The target is a Barwin domain-containing protein from Sordariomycetes, possibly a single domain of it: MFSKTIVLAAVAAFTTSVVAKTGDMTFFTPGLGACGGTDNEGSAVVALNPVDYAGGANCGRWITIQGNGHQTAARVVDLCPGCSDGDIDVSPAIFDDIAPLDVGRTQVNWFFQ

The starting antibody Fv, with heavy (H:) and light (L:) chains each numbered sequentially, is: VH: EVQLVESGGGLIQPGGSLRLSCAASGLTVSSNNMHWVRQAPGKGLEWVSVLGFFGITNYADSVKGRFTISRNNSKNTLYLQMNSLRAEDTAIYYCARDHHKILDSWGQGTLVTVSS VL: DIQMTQSPSSVSASVGDRVTITCRASQGIRSYLAWYQQKPGKAPQLLIYAAYLLQSGVPPRFSGSGSGTDFTLTITSLQPEDFASYYCQQQYGIFSWTFGGGTKVEIK

All structures and binding outcomes here are computed predictions, and none has been measured.

The first mutant, H:F54P, replaces a CDR-H2 phenylalanine that rests against Pro92 and Leu101 of the target, whose residues carry no prefix. Predicted binding is stronger, and this mutant becomes the parent sequence. The proline makes no steady contact, but neighbouring H:Phe53 gains Leu101 while losing Phe28, so the benefit may lie in loop shape.

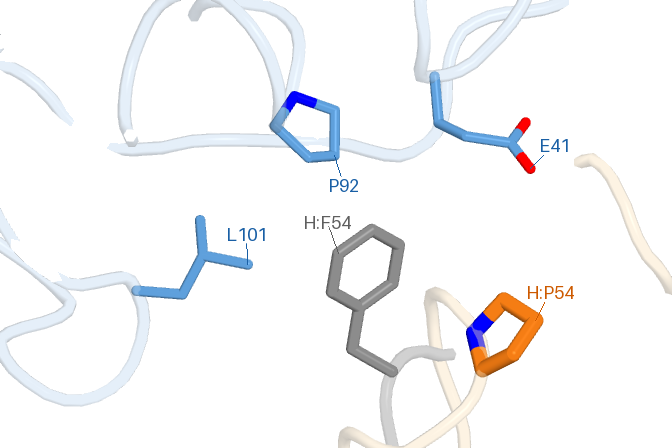
H:F54P is shown with the old side chain gray, the new one orange, and target Glu41, Pro92 and Leu101 blue. Throughout, dashed lines are the polar contacts of just the one model drawn; the text follows the consensus of the predictions, so the two can differ.

H:N32K changes a CDR-H1 asparagine that only grazes Thr29. The predicted effect is neutral, and the parent sequence stays. Lysine grazes Thr29 too, suggesting that its added length and charge find no partner.

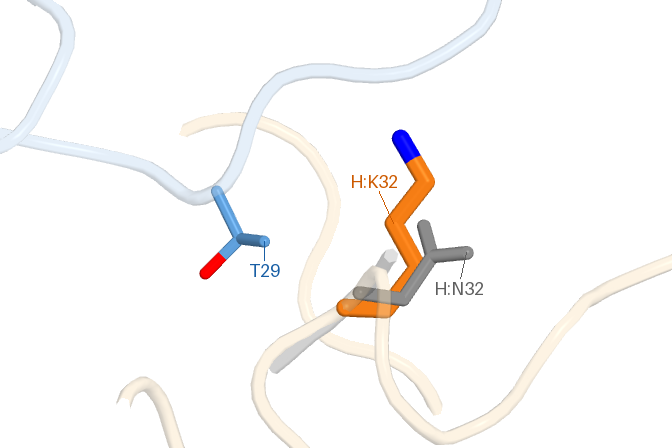
H:N32K is shown beside target Thr29.

L:Y92D replaces a CDR-L3 tyrosine that lies against Arg105 and hydrogen-bonds to it through its own backbone. The mutant ranks worse and is dropped. Aspartate forms a salt bridge with Arg105, but this apparently does not repay the lost ring contact and backbone bond.

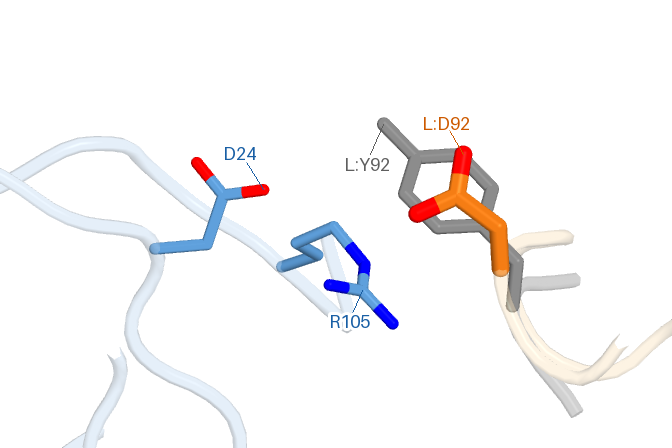
L:Y92D is shown with target Asp24 and Arg105.

In CDR-H2, H:G52P alters a glycine in marginal contact with Thr29. The predicted effect is positive, and the replacement joins H:F54P in the parent sequence. Proline only brushes Phe27 and Thr29, so contacts explain little; it may restrain a flexible backbone in a useful shape.

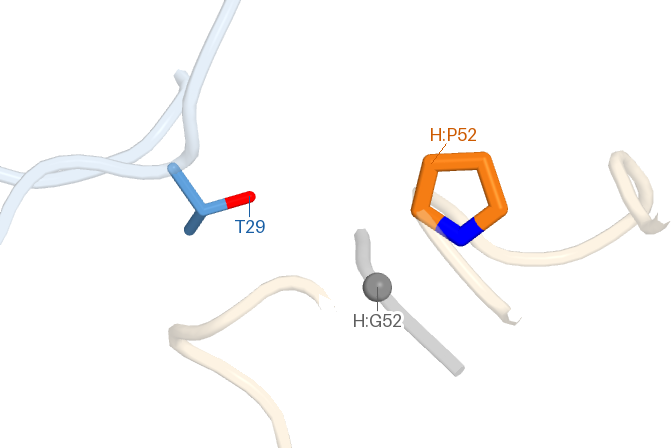
H:G52P is shown near target Thr29.

H:H100W+H:K101S+L:Y32Q changes three residues together. In CDR-H3, H:His100 sits among Phe28, Cys80 and Pro81 and hydrogen-bonds to Asp78, Asp89 and the Leu79 and Gly82 backbones, while H:Lys101 touches Gly82, bonds to Thr26 and pairs with Asp89. In CDR-L1, L:Tyr32 touches Cys83 and bonds to Ser84, Asp87 and Arg105. By the model, this mutant is far less likely to bind, and it is discarded. No reliable bound arrangement emerges, and the loss cannot be assigned to one replacement.

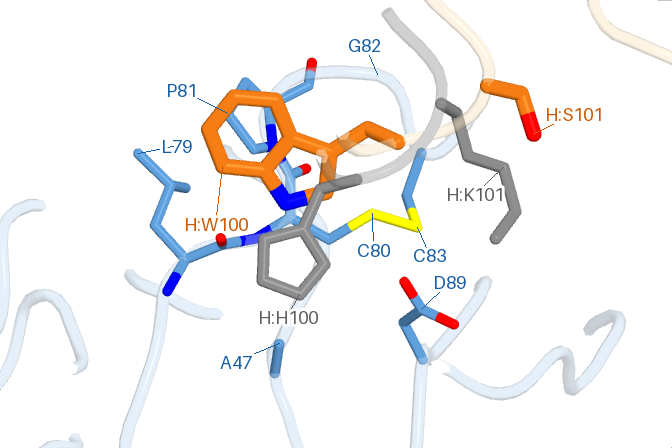
H:H100W+H:K101S is laid onto the earlier design's pose, near target Ala47, Leu79 to Cys83 and Asp89.

H:H100Y changes only the histidine that bonds to Asp78 and Asp89. Predicted binding is far weaker, so histidine stays. Again the antibody cannot be placed with confidence. Tyrosine is probably too large for the site and cannot reproduce the bonding of histidine's two ring nitrogens.

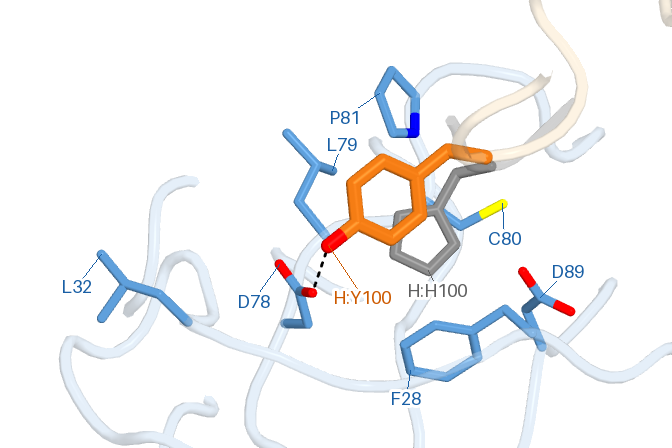
H:H100Y is shown among target Phe28, Asp78 to Pro81 and Asp89.

L:Y92S puts a small polar residue in place of the tyrosine beside Arg105. It ranks far worse and is not kept. Serine scarcely reaches Arg105 and the antibody shifts, with H:Phe53 leaving Leu101 and L:Tyr32 losing its bond to the Ser84 backbone, although H:Pro54 gains contacts. The ring may therefore help to orient the whole interface.

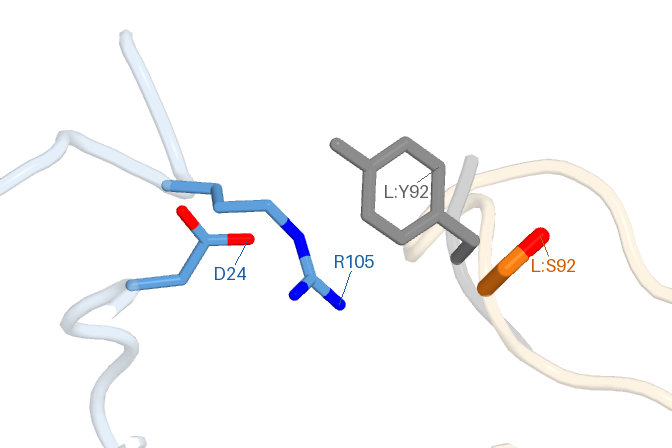
L:Y92S is shown with target Asp24 and Arg105.

H:I56T replaces a CDR-H2 isoleucine that leans on Leu101 and Asp102. The predicted effect is negative, and isoleucine is retained. Threonine holds no steady contact, and H:Phe53 moves from Phe27, Pro92 and Leu101 to Thr29. A smaller, more polar residue seems less able to seat the loop on this hydrophobic patch.

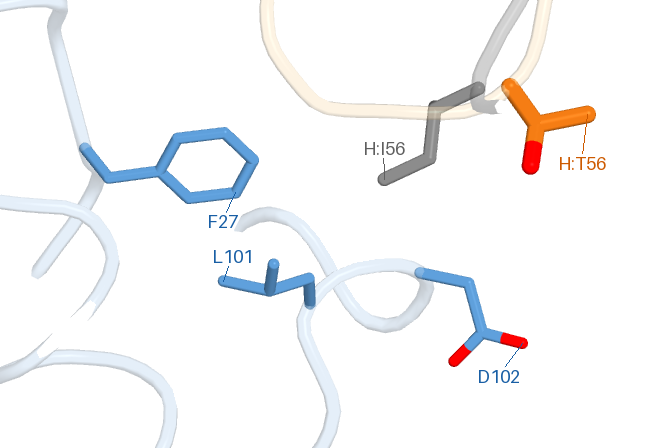
H:I56T is shown with target Phe27, Leu101 and Asp102.

H:I56L+L:S31F+L:I94L alters the same isoleucine, a CDR-L1 serine hydrogen-bonded to Ser84, and a CDR-L3 isoleucine touching Gly104 and Arg105. Predicted binding is weaker, and none is carried forward. H:Leu56 keeps the old contacts and adds Phe27, L:Leu94 trades Arg105 for Val103, and L:Phe31 hardly meets Ser84. The lost serine bonds are a plausible cause, but the effects cannot be separated.

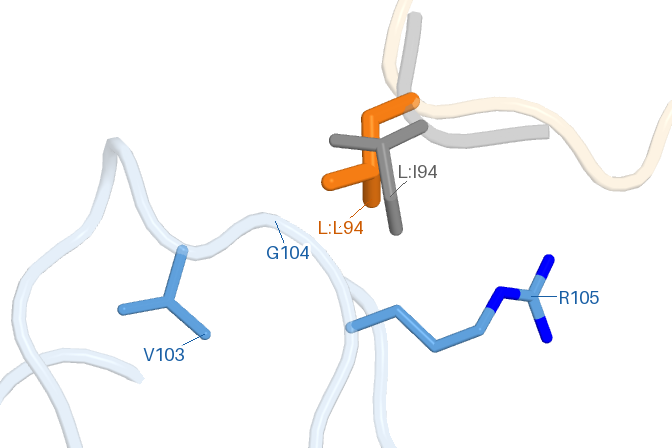
L:I94L is shown with target Val103, Gly104 and Arg105.

L:Y49W enlarges a framework tyrosine that rests on Pro81. The mutant ranks far worse and is set aside. Tryptophan still rests on Pro81, so the contacts do not explain the loss.

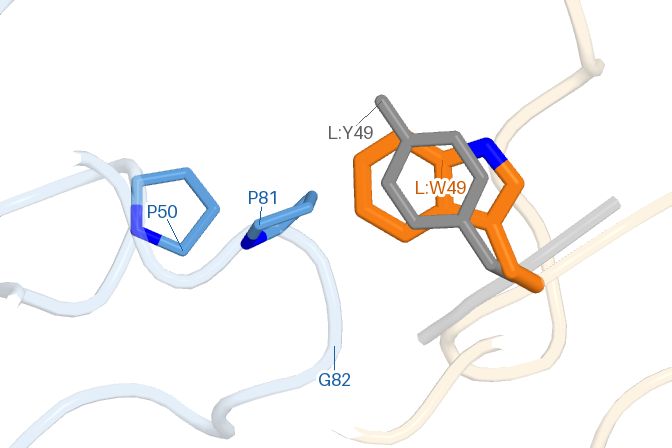
L:Y49W is shown near target Pro50, Pro81 and Gly82.

L:Y32F removes the hydroxyl from the tyrosine that touches Cys83 and bonds to Asp87, Arg105 and the Ser84 backbone. The predicted effect is strongly negative, and tyrosine stays. Phenylalanine touches only Gly82 and Arg105, without hydrogen bonds, and H:Lys101 switches its bond from Thr26 to the Phe27 backbone. The hydroxyl probably anchors the ring in this polar region.

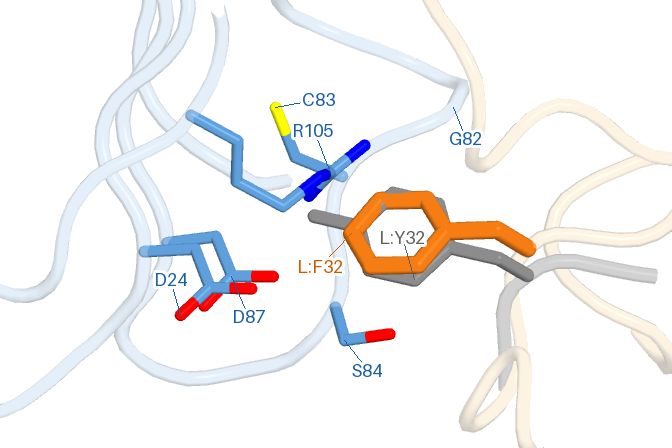
L:Y32F is shown among target Gly82 to Ser84, Asp87 and Arg105.

L:I94W puts a large ring where isoleucine meets Gly104 and Arg105. The model finds this mutant less likely to bind, and it is dropped. Tryptophan keeps only Gly104, which neighbouring L:Phe95 loses, suggesting that the extra bulk crowds the loop.

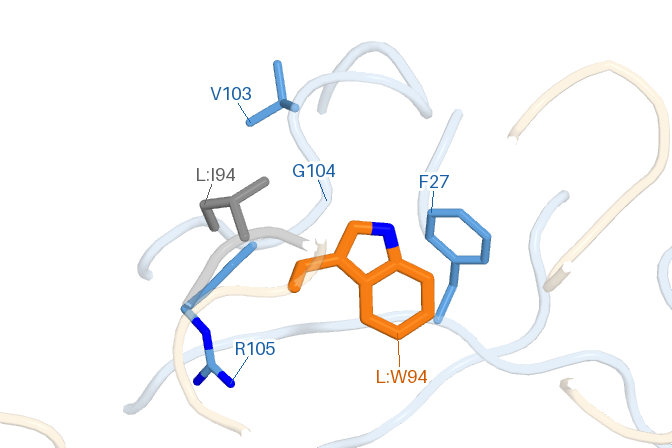
L:I94W is shown with target Phe27 and Val103 to Arg105.

L:F95L replaces that neighbouring phenylalanine, which contacts Phe27, Asp102 and Gly104. The mutant ranks worse, leaving the parent sequence unchanged. Leucine makes no lasting contact, probably because it lacks the reach and flat face of the ring.

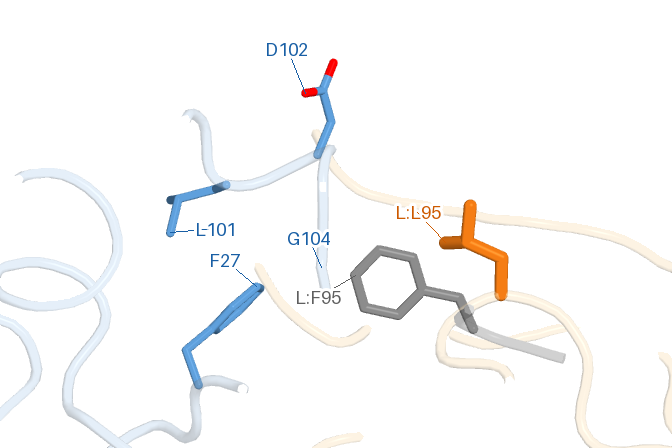
L:F95L is shown with target Phe27, Leu101, Asp102 and Gly104.

L:Y92D again replaces the tyrosine against Arg105, now in a parent sequence containing H:G52P. Predicted binding is far weaker, and tyrosine is retained. This time aspartate forms no salt bridge and only skims Arg105, while L:Arg30 and L:Tyr32 lose bonds to the Asp85 and Ser84 backbones, respectively. Opposite charge appears to be an unreliable substitute for the ring.

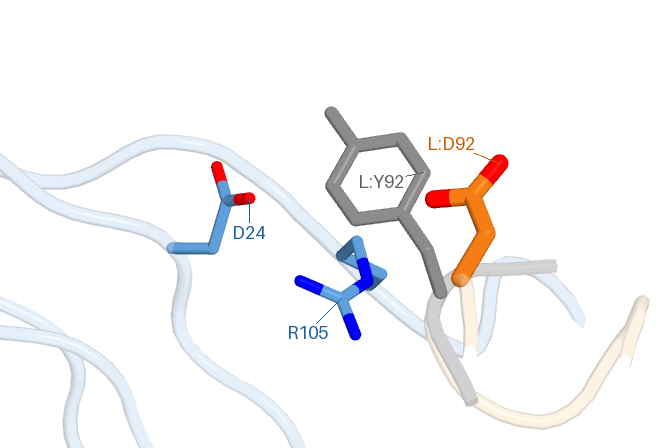
L:Y92D is shown beside target Asp24 and Arg105.

H:N33F+H:G55D+H:K101W replaces a CDR-H1 asparagine and a CDR-H2 glycine, neither in steady contact, and the lysine that engages Thr26, Gly82 and Asp89. The mutant ranks better and becomes the parent sequence. H:Phe33 reaches Phe27, H:Asp55 holds no steady contact, and H:Trp101 lies against Thr26 and Gly82 without the former hydrogen bond or salt bridge. Added aromatic packing may outweigh those losses, although no single replacement can be credited.

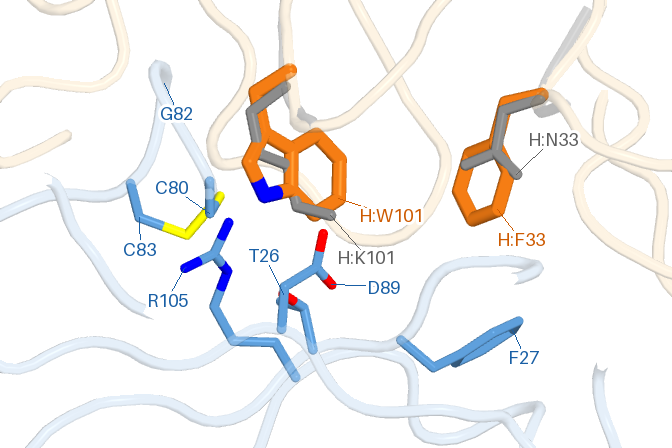
H:N33F+H:K101W is shown with target Thr26, Phe27, Gly82 and Asp89.

H:H100M+L:Y32Q+L:Y49S changes the histidine bonded to Asp78 and Asp89, the tyrosine bonded to Ser84 and Asp87, and the tyrosine on Pro81. The predicted effect is strongly negative, and the mutant is discarded. Methionine fills the histidine's site without its hydrogen bonds, glutamine bonds to Gly82, Ser84 and Asp87 but loses the ring's packing, and serine touches Pro81 and bonds to its backbone. The new bonds apparently cannot offset the losses, though each replacement's share is unknown.

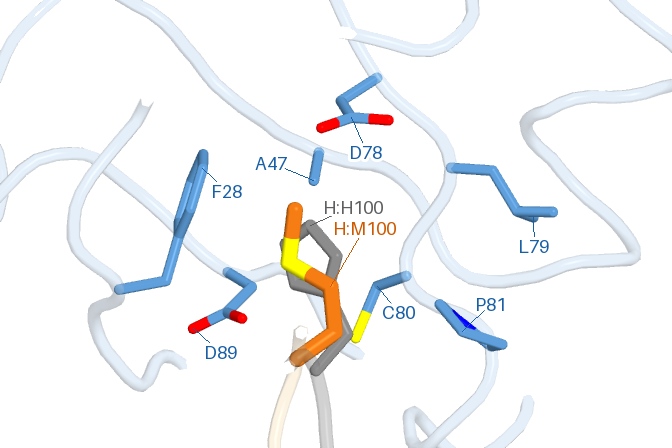
H:H100M is shown among target Phe28, Ala47, Asp78 to Pro81 and Asp89.

The best design overall, H:N33F+H:G52P+H:F54P+H:G55D+H:K101W, ranks far better than the start and has a confidently predicted interface: VH: EVQLVESGGGLIQPGGSLRLSCAASGLTVSSNFMHWVRQAPGKGLEWVSVLPFPDITNYADSVKGRFTISRNNSKNTLYLQMNSLRAEDTAIYYCARDHHWILDSWGQGTLVTVSS VL: DIQMTQSPSSVSASVGDRVTITCRASQGIRSYLAWYQQKPGKAPQLLIYAAYLLQSGVPPRFSGSGSGTDFTLTITSLQPEDFASYYCQQQYGIFSWTFGGGTKVEIK

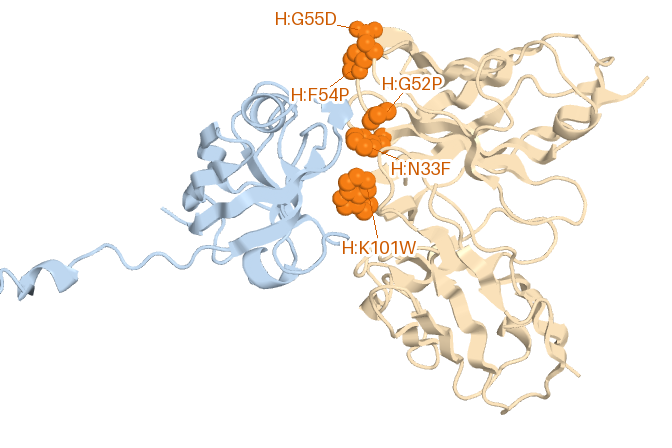
The final complex is shown with the target pale blue, the binder pale orange, and side chains that differ from the start as orange spheres.

Against this target, the predictions favor a precise polar core: histidine at H:100 to bond with Asp78, Asp89 and the nearby backbone, and tyrosine at L:32, hydroxyl included, for Ser84 and Asp87. Beside them, the best design retains L:Ser31 on Ser84 and the untested salt bridges from L:Arg30 to Asp24 and Asp87. Around this core, the model prefers well-fitted aromatic and hydrophobic residues, with L:Tyr92 and L:Ile94 on Arg105, L:Tyr49 on Pro81, and H:Phe53, H:Ile56 and L:Phe95 across the patch formed by Phe27 and Leu101. It also favors prolines at H:52 and H:54 and, as a set, H:Phe33, H:Asp55 and H:Trp101. The predictions argue against larger rings at H:100, L:49 or L:94, smaller side chains at H:56, L:92 or L:95, and trading the ring on Arg105 for a negative charge.